Swapping side chains on an antibody against FliJ

The surface this antibody covers on FliJ, a flagellar protein from Priestia, is mostly helical. It offers a nonpolar patch, several acidic side chains, and a short loop with an arginine and accessible backbone groups. The binder is an Fv, made of the variable domains VH and VL. Every structure here is a computed model, and every binding outcome is predicted from those models rather than measured.

The target sequence: MTEKQKTRLEELMKQVVIERRSLSKKELKELHSLLAMEIAELEAQKKEANSDRFSLVVDIGFYKGMQKKVVKLQERKPLGQQLEDQIAFMEKAIQQMETESTQLKEKREQEQFYKQYEEKYNRDIDNVF

The starting Fv: VH: QVQLVQSGAEVKKPGSSVKVSCKASGYFSFPRQFHWVRQAPGQGLEWMGWIIIFNGATQYNEKFKGRVTITADKSTSTAYMELSSLRSEDTAVYYCARGRAGFEYWGQGTTVTVSS VL: DIQMTQSPSSLSASVGDRVTITCKASQNINKALAWYQQKPGKAPKSLISSASKLQSGVPSRFSGSGSGTDFTLTISSLQPEDFATYFCQQDLLPPPTFGQGTKVEIK

Residues are numbered sequentially along each chain, not by an antibody scheme. Each variant is compared with the current lead, initially the starting Fv.

Problem: What is the verdict on VH S29N: tighter, looser or the same?

Solution: About the same, by prediction, so the lead stays. In CDR-H1, the serine hydrogen-bonds to target E10, and the asparagine reaches the same partner through its backbone. Elsewhere, VH R100 gains a hydrogen bond to target Y63 and packing against D59, while VH K74 leaves target I18. These changes may roughly cancel.

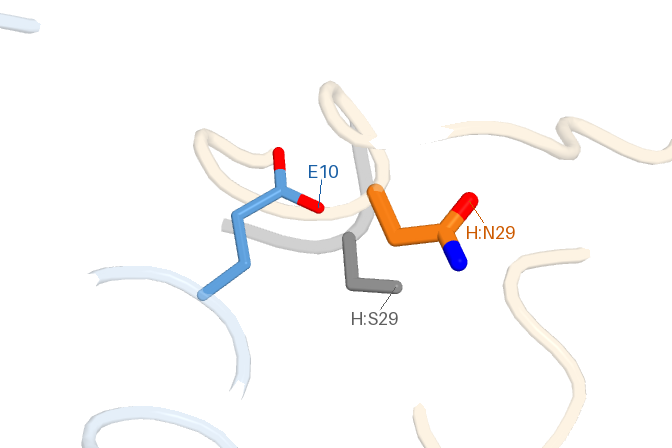
VH S29N beside target E10, with the old side chain gray, the new one orange and the target blue. Only one of the repeated predictions is pictured each time, with dashes for its possible hydrogen bonds; some don't hold up in repeat predictions, and the text doesn't count them.

Problem: Could VH F30S with VL N30R cost the binder some grip?

Solution: Yes, the predicted grip loosens, and neither swap is kept. VH F30 lies against target E10 and the nonpolar patch of M13, V17, I18 and F62. VL N30, in CDR-L1, hydrogen-bonds to the backbone of target N50. Serine seems too small and polar to cover that patch, but the variant cannot be placed reliably, and either swap could be responsible.

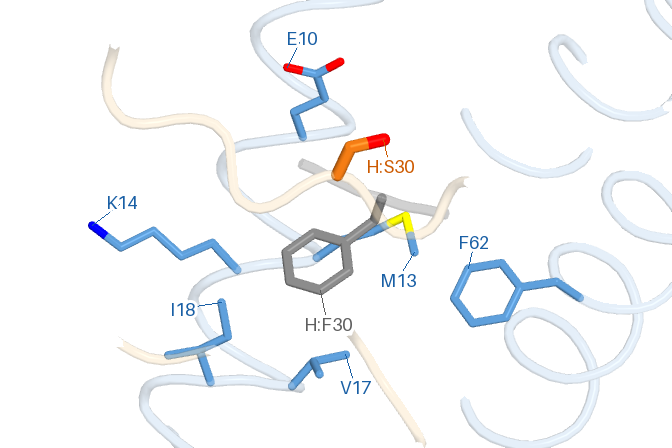
VH F30S with target E10, M13, K14, V17, I18 and F62.

Problem: What is the net effect of VH Q33R?

Solution: Essentially none is predicted, and the lead stands. This CDR-H1 glutamine hydrogen-bonds to the backbone of target S55. Arginine still touches S55 but trades that bond for a salt bridge to target D59. Meanwhile, VH F30 loses target V17 and I18 while picking up Y63, so lost nonpolar packing may offset the new charge pair.

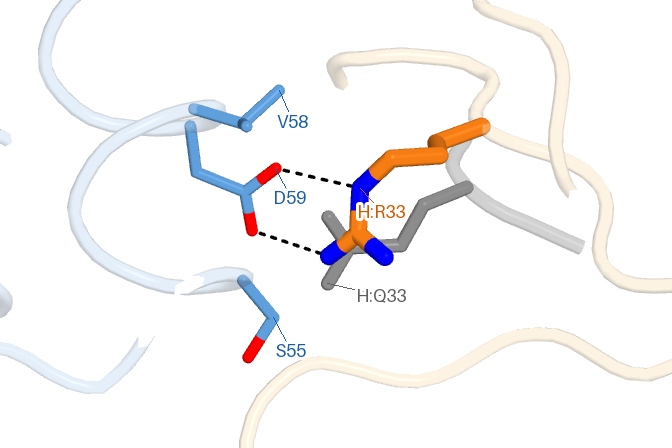
VH Q33R with target S55, V58 and D59.

Problem: Would a variant with VH F28L and VH W50L bind more weakly than the current lead, or more strongly?

Solution: Probably neither: the predictions are roughly equal, and the lead is unchanged. VH position 28 only grazes target E10 with either side chain. In CDR-H2, the smaller leucine keeps the tryptophan's contact with target F54 but gives up S55 and V58. Other residues may compensate, since VH Q33 now meets target V58 and VH W47 meets target F54.

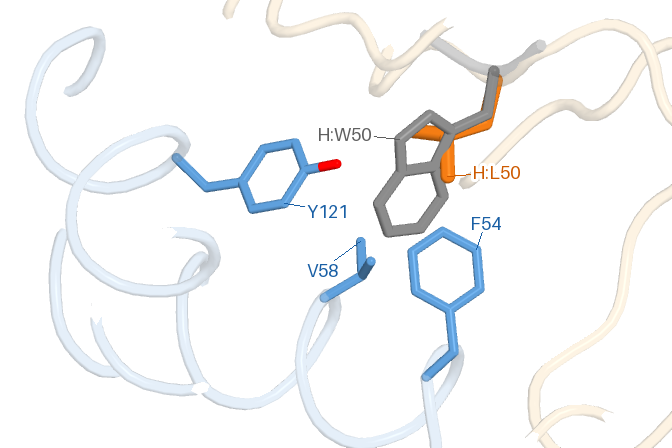
VH W50L with target F54, V58 and Y121, the old binder overlaid on the new pose.

Problem: How does VL L92I affect the bound state?

Solution: Its predicted stability is about the same, so leucine stays. This CDR-L3 residue makes a backbone-to-backbone hydrogen bond with target F54, whereas the isoleucine's backbone bonds to target Q110. One backbone bond may simply stand in for the other.

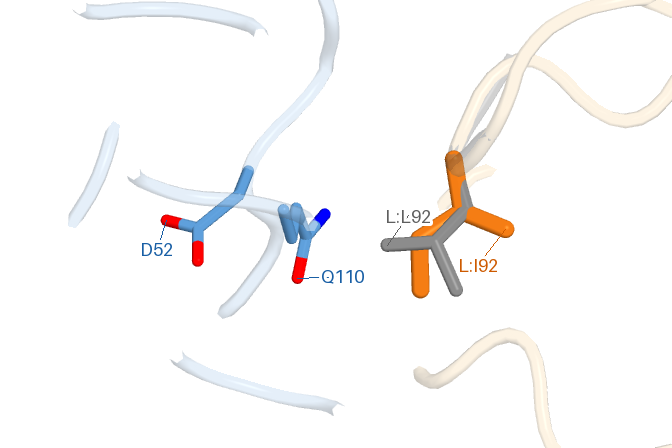
VL L92I with target D52 and Q110, the old binder overlaid on the new pose.

Problem: Tighter, looser or the same for VH F28R with VL L93I?

Solution: Looser, the prediction says, and both are dropped. In the lead, VH F28 only brushes target E10, and VL L93 hardly reaches target F54. The variant has no dependable pose, so the contacts neither explain the loss nor single out a swap.

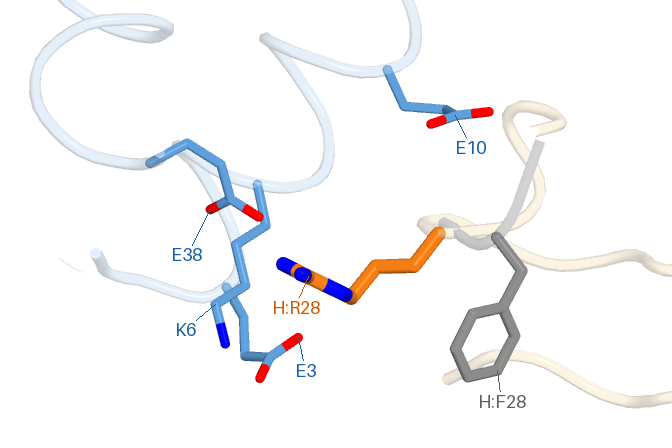
VH F28R with target E3, K6, E10 and E38, the variant overlaid on the earlier pose.

Problem: Could VL L92F cost the binder some of its hold?

Solution: Yes, the hold is expected to loosen, and the swap is set aside. The model is too uncertain to show what becomes of the backbone bond to target F54. Since isoleucine is tolerated here, the bulkier aromatic ring may be hard to accommodate.

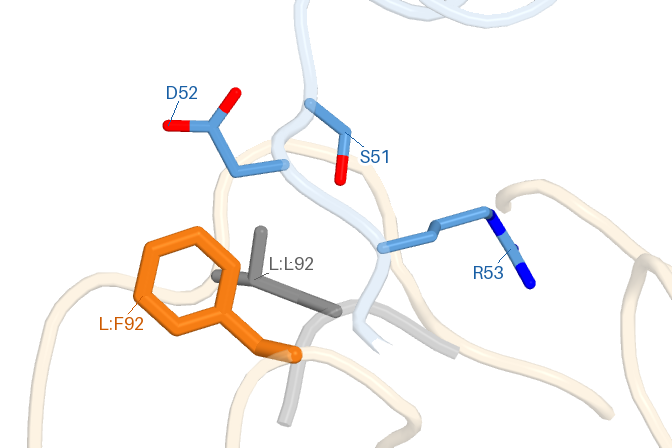
VL L92F with target S51, D52 and R53.

Problem: What is the net effect of combining VH S29N with VL P95T?

Solution: A net gain in predicted binding, and both swaps enter the current lead. VH N29 again replaces the serine's hydrogen bond to target E10 with one from its backbone. VL position 95, in CDR-L3, has no lasting target contact as either proline or threonine. Elsewhere, VH Q33 lets go of target S55 and VH H35 of target F54, so the contacts do not explain the gain. Because S29N alone makes little difference, P95T appears to matter, by itself or in combination, perhaps by changing how its loop sits.

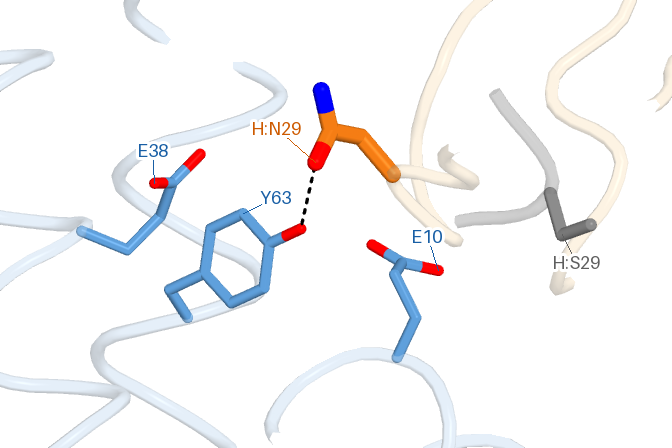
VH S29N with target E10, E38 and Y63, the old binder overlaid on the new pose.

Problem: Would the VH R32G variant bind more weakly or more strongly?

Solution: Far more strongly, according to the prediction, and it becomes the current lead. Neither arginine nor glycine at this CDR-H1 position touches the target consistently, so any explanation is indirect. Glycine removes a bulky, charged side chain and permits more backbone shapes, which may help the neighbouring residues settle against FliJ.

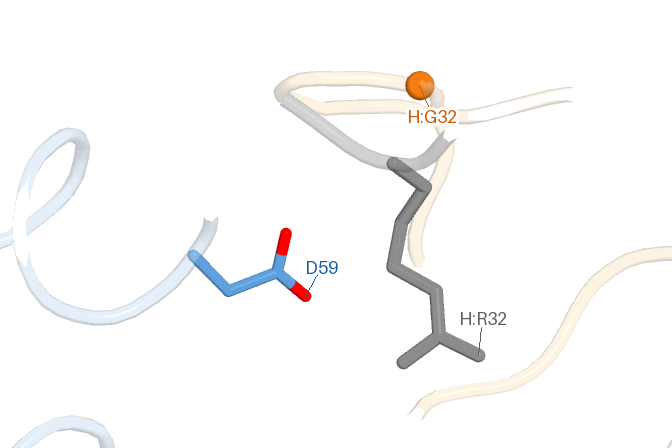
VH R32G with target D59.

Problem: What does VH G99K do to the bound state?

Solution: It is predicted to destabilise it greatly, so glycine stays. Both residues merely skim target S55 from CDR-H3. However, the adjacent VH R100 loses its packing against target D59, and VL S50 no longer rests on target A49. A long, charged side chain may disturb a loop that relies on glycine's small size or flexibility.

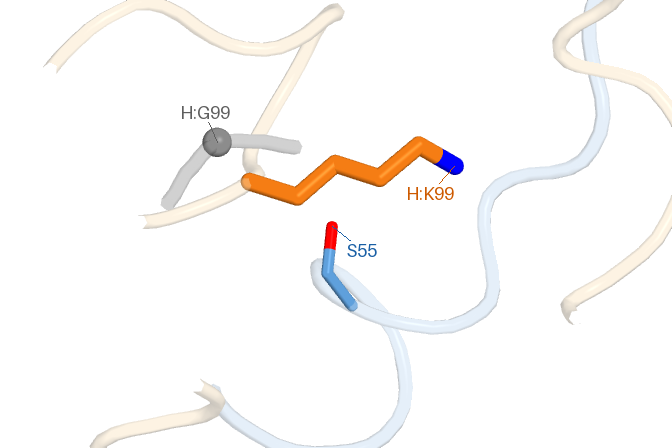
VH G99K with target S55, the old binder overlaid on the new pose.

Problem: What is the verdict on VH F54A: tighter, looser or unchanged?

Solution: Looser in the prediction, and the lead keeps its phenylalanine. In the current lead, this CDR-H2 ring sits against target V17, F62 and V128. Alanine makes no persistent contact, and the binder's pose shifts. Its methyl group is probably too short to reach those nonpolar partners.

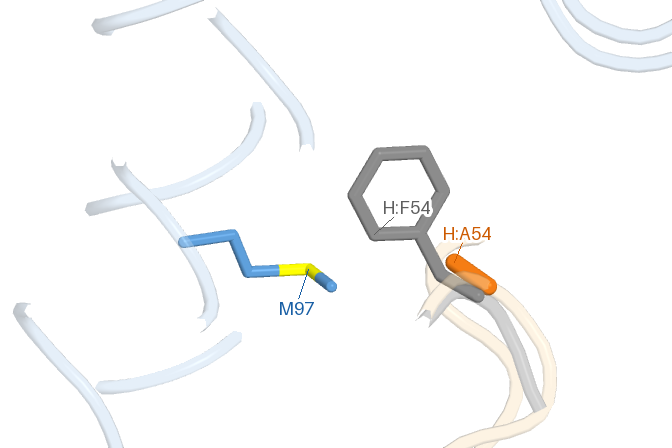
VH F54A with target M97, the old binder overlaid on the new pose.

Problem: Could VH F28Y cost the binder some grip?

Solution: No, the predicted grip tightens, and this variant becomes the current lead. By now, VH F28 rests against target E38. Tyrosine keeps that contact and adds a hydrogen bond to E38, packing against target K6 and a bond from its backbone to target E10. Next door, VH Y27 gains a hydrogen bond to target E3, though VH R100 loses touch with target L56. Tyrosine likely suits this spot because it retains the ring while offering a hydroxyl to an acidic partner.

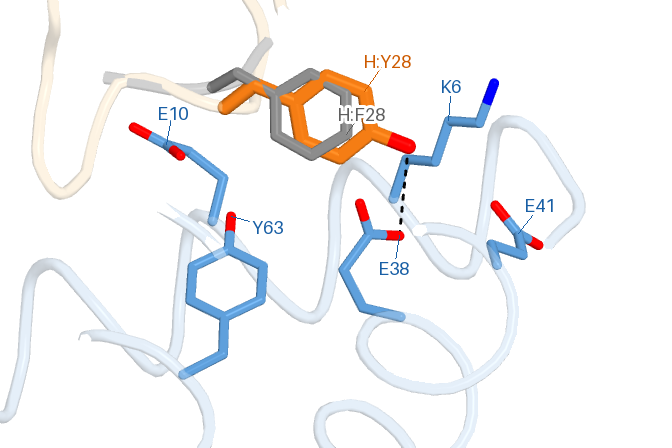
VH F28Y with target K6, E10, E38, E41 and Y63.

Problem: What is the net effect of VH F30I together with VH R100N?

Solution: A large net loss in predicted binding, so neither is carried forward. VH F30 spreads across target E10, M13, K14, V17, I18 and F62, while isoleucine reaches only M13 and K14. In CDR-H3, VH R100 forms salt bridges with target E38 and D59 and a hydrogen bond with Y63. Asparagine hydrogen-bonds to target D59 and, through its backbone, to R53, but it is neutral and cannot form salt bridges. Reduced nonpolar coverage and lost charge pairing are both plausible causes, and this variant cannot separate them.

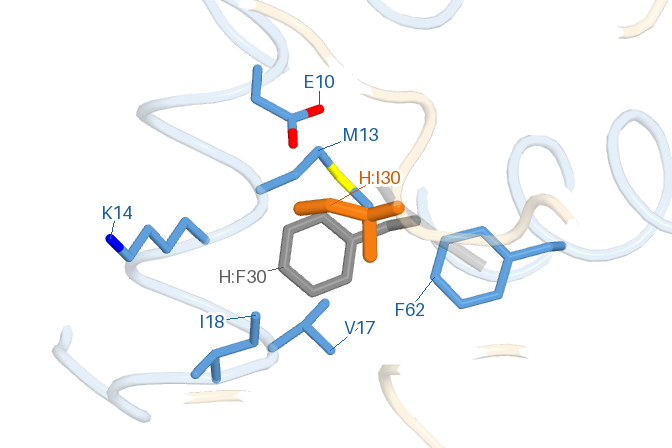
VH F30I with target E10, M13, K14, V17, I18 and F62.

Problem: How would you describe the impact of VH P31S on the bound state?

Solution: The modelled bound state is destabilised, and proline stays. This CDR-H1 proline lies against target D59 and F62. Serine touches target F62 and Y63 and hydrogen-bonds to the latter. The backbone of VH G32 gains a bond to target D59, while that of VH F30 loses its bond to Y63. Proline's rigidity may be worth more here than the new polar contacts.

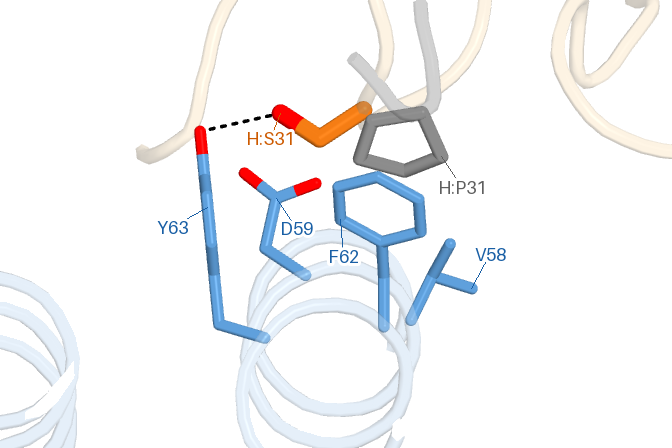
VH P31S with target V58, D59, F62 and Y63.

The best design overall carries VH F28Y, S29N and R32G, plus VL P95T. It is predicted to bind far better than the starting Fv, with moderate confidence in the modelled interface.

Its sequence: VH: QVQLVQSGAEVKKPGSSVKVSCKASGYYNFPGQFHWVRQAPGQGLEWMGWIIIFNGATQYNEKFKGRVTITADKSTSTAYMELSSLRSEDTAVYYCARGRAGFEYWGQGTTVTVSS VL: DIQMTQSPSSLSASVGDRVTITCKASQNINKALAWYQQKPGKAPKSLISSASKLQSGVPSRFSGSGSGTDFTLTISSLQPEDFATYFCQQDLLPTPTFGQGTKVEIK

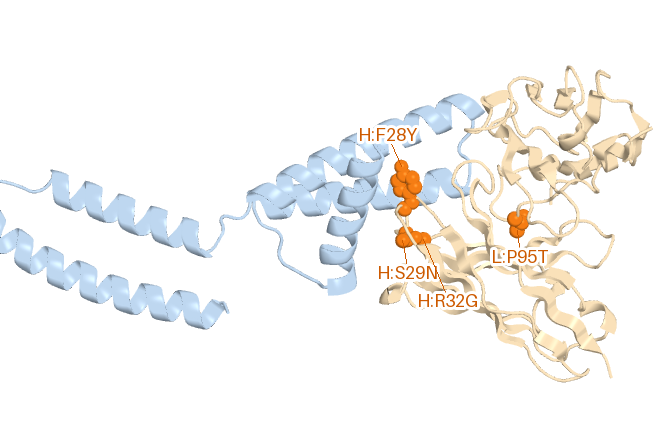
The whole final complex, with the target pale blue, the binder pale orange and side chains that differ from the start as orange spheres.

So what does FliJ want from a binder? The predictions favor an aromatic CDR-H1, with tyrosines at VH 27 and 28 hydrogen-bonding to target E3 and E38, and VH N29 engaging target E10. They favor large nonpolar rings at VH 30 and VH 54 over the patch around target V17 and F62, and a long, positive side chain at VH 100 pairing with target E38 and D59. The evidence for VH 30 and 100 comes only from contacts and paired swaps.

On the light chain, the modelled interface uses VL D91 against target R53, VL K53 against target E48, and backbone bonds from VL K31 and L92 to target A49 and F54. Of these positions, only VL 92 is varied, and it accepts leucine or isoleucine.

Loop shape seems to matter too: the predictions favor proline at VH 31, glycine at VH 32 and 99, and threonine at VL 95 alongside VH N29. They argue against lysine at VH 99, serine at VH 31, alanine at VH 54 and phenylalanine at VL 92. They also caution against judging a swap by a new salt bridge or hydrogen bond alone, without checking what its neighbours give up.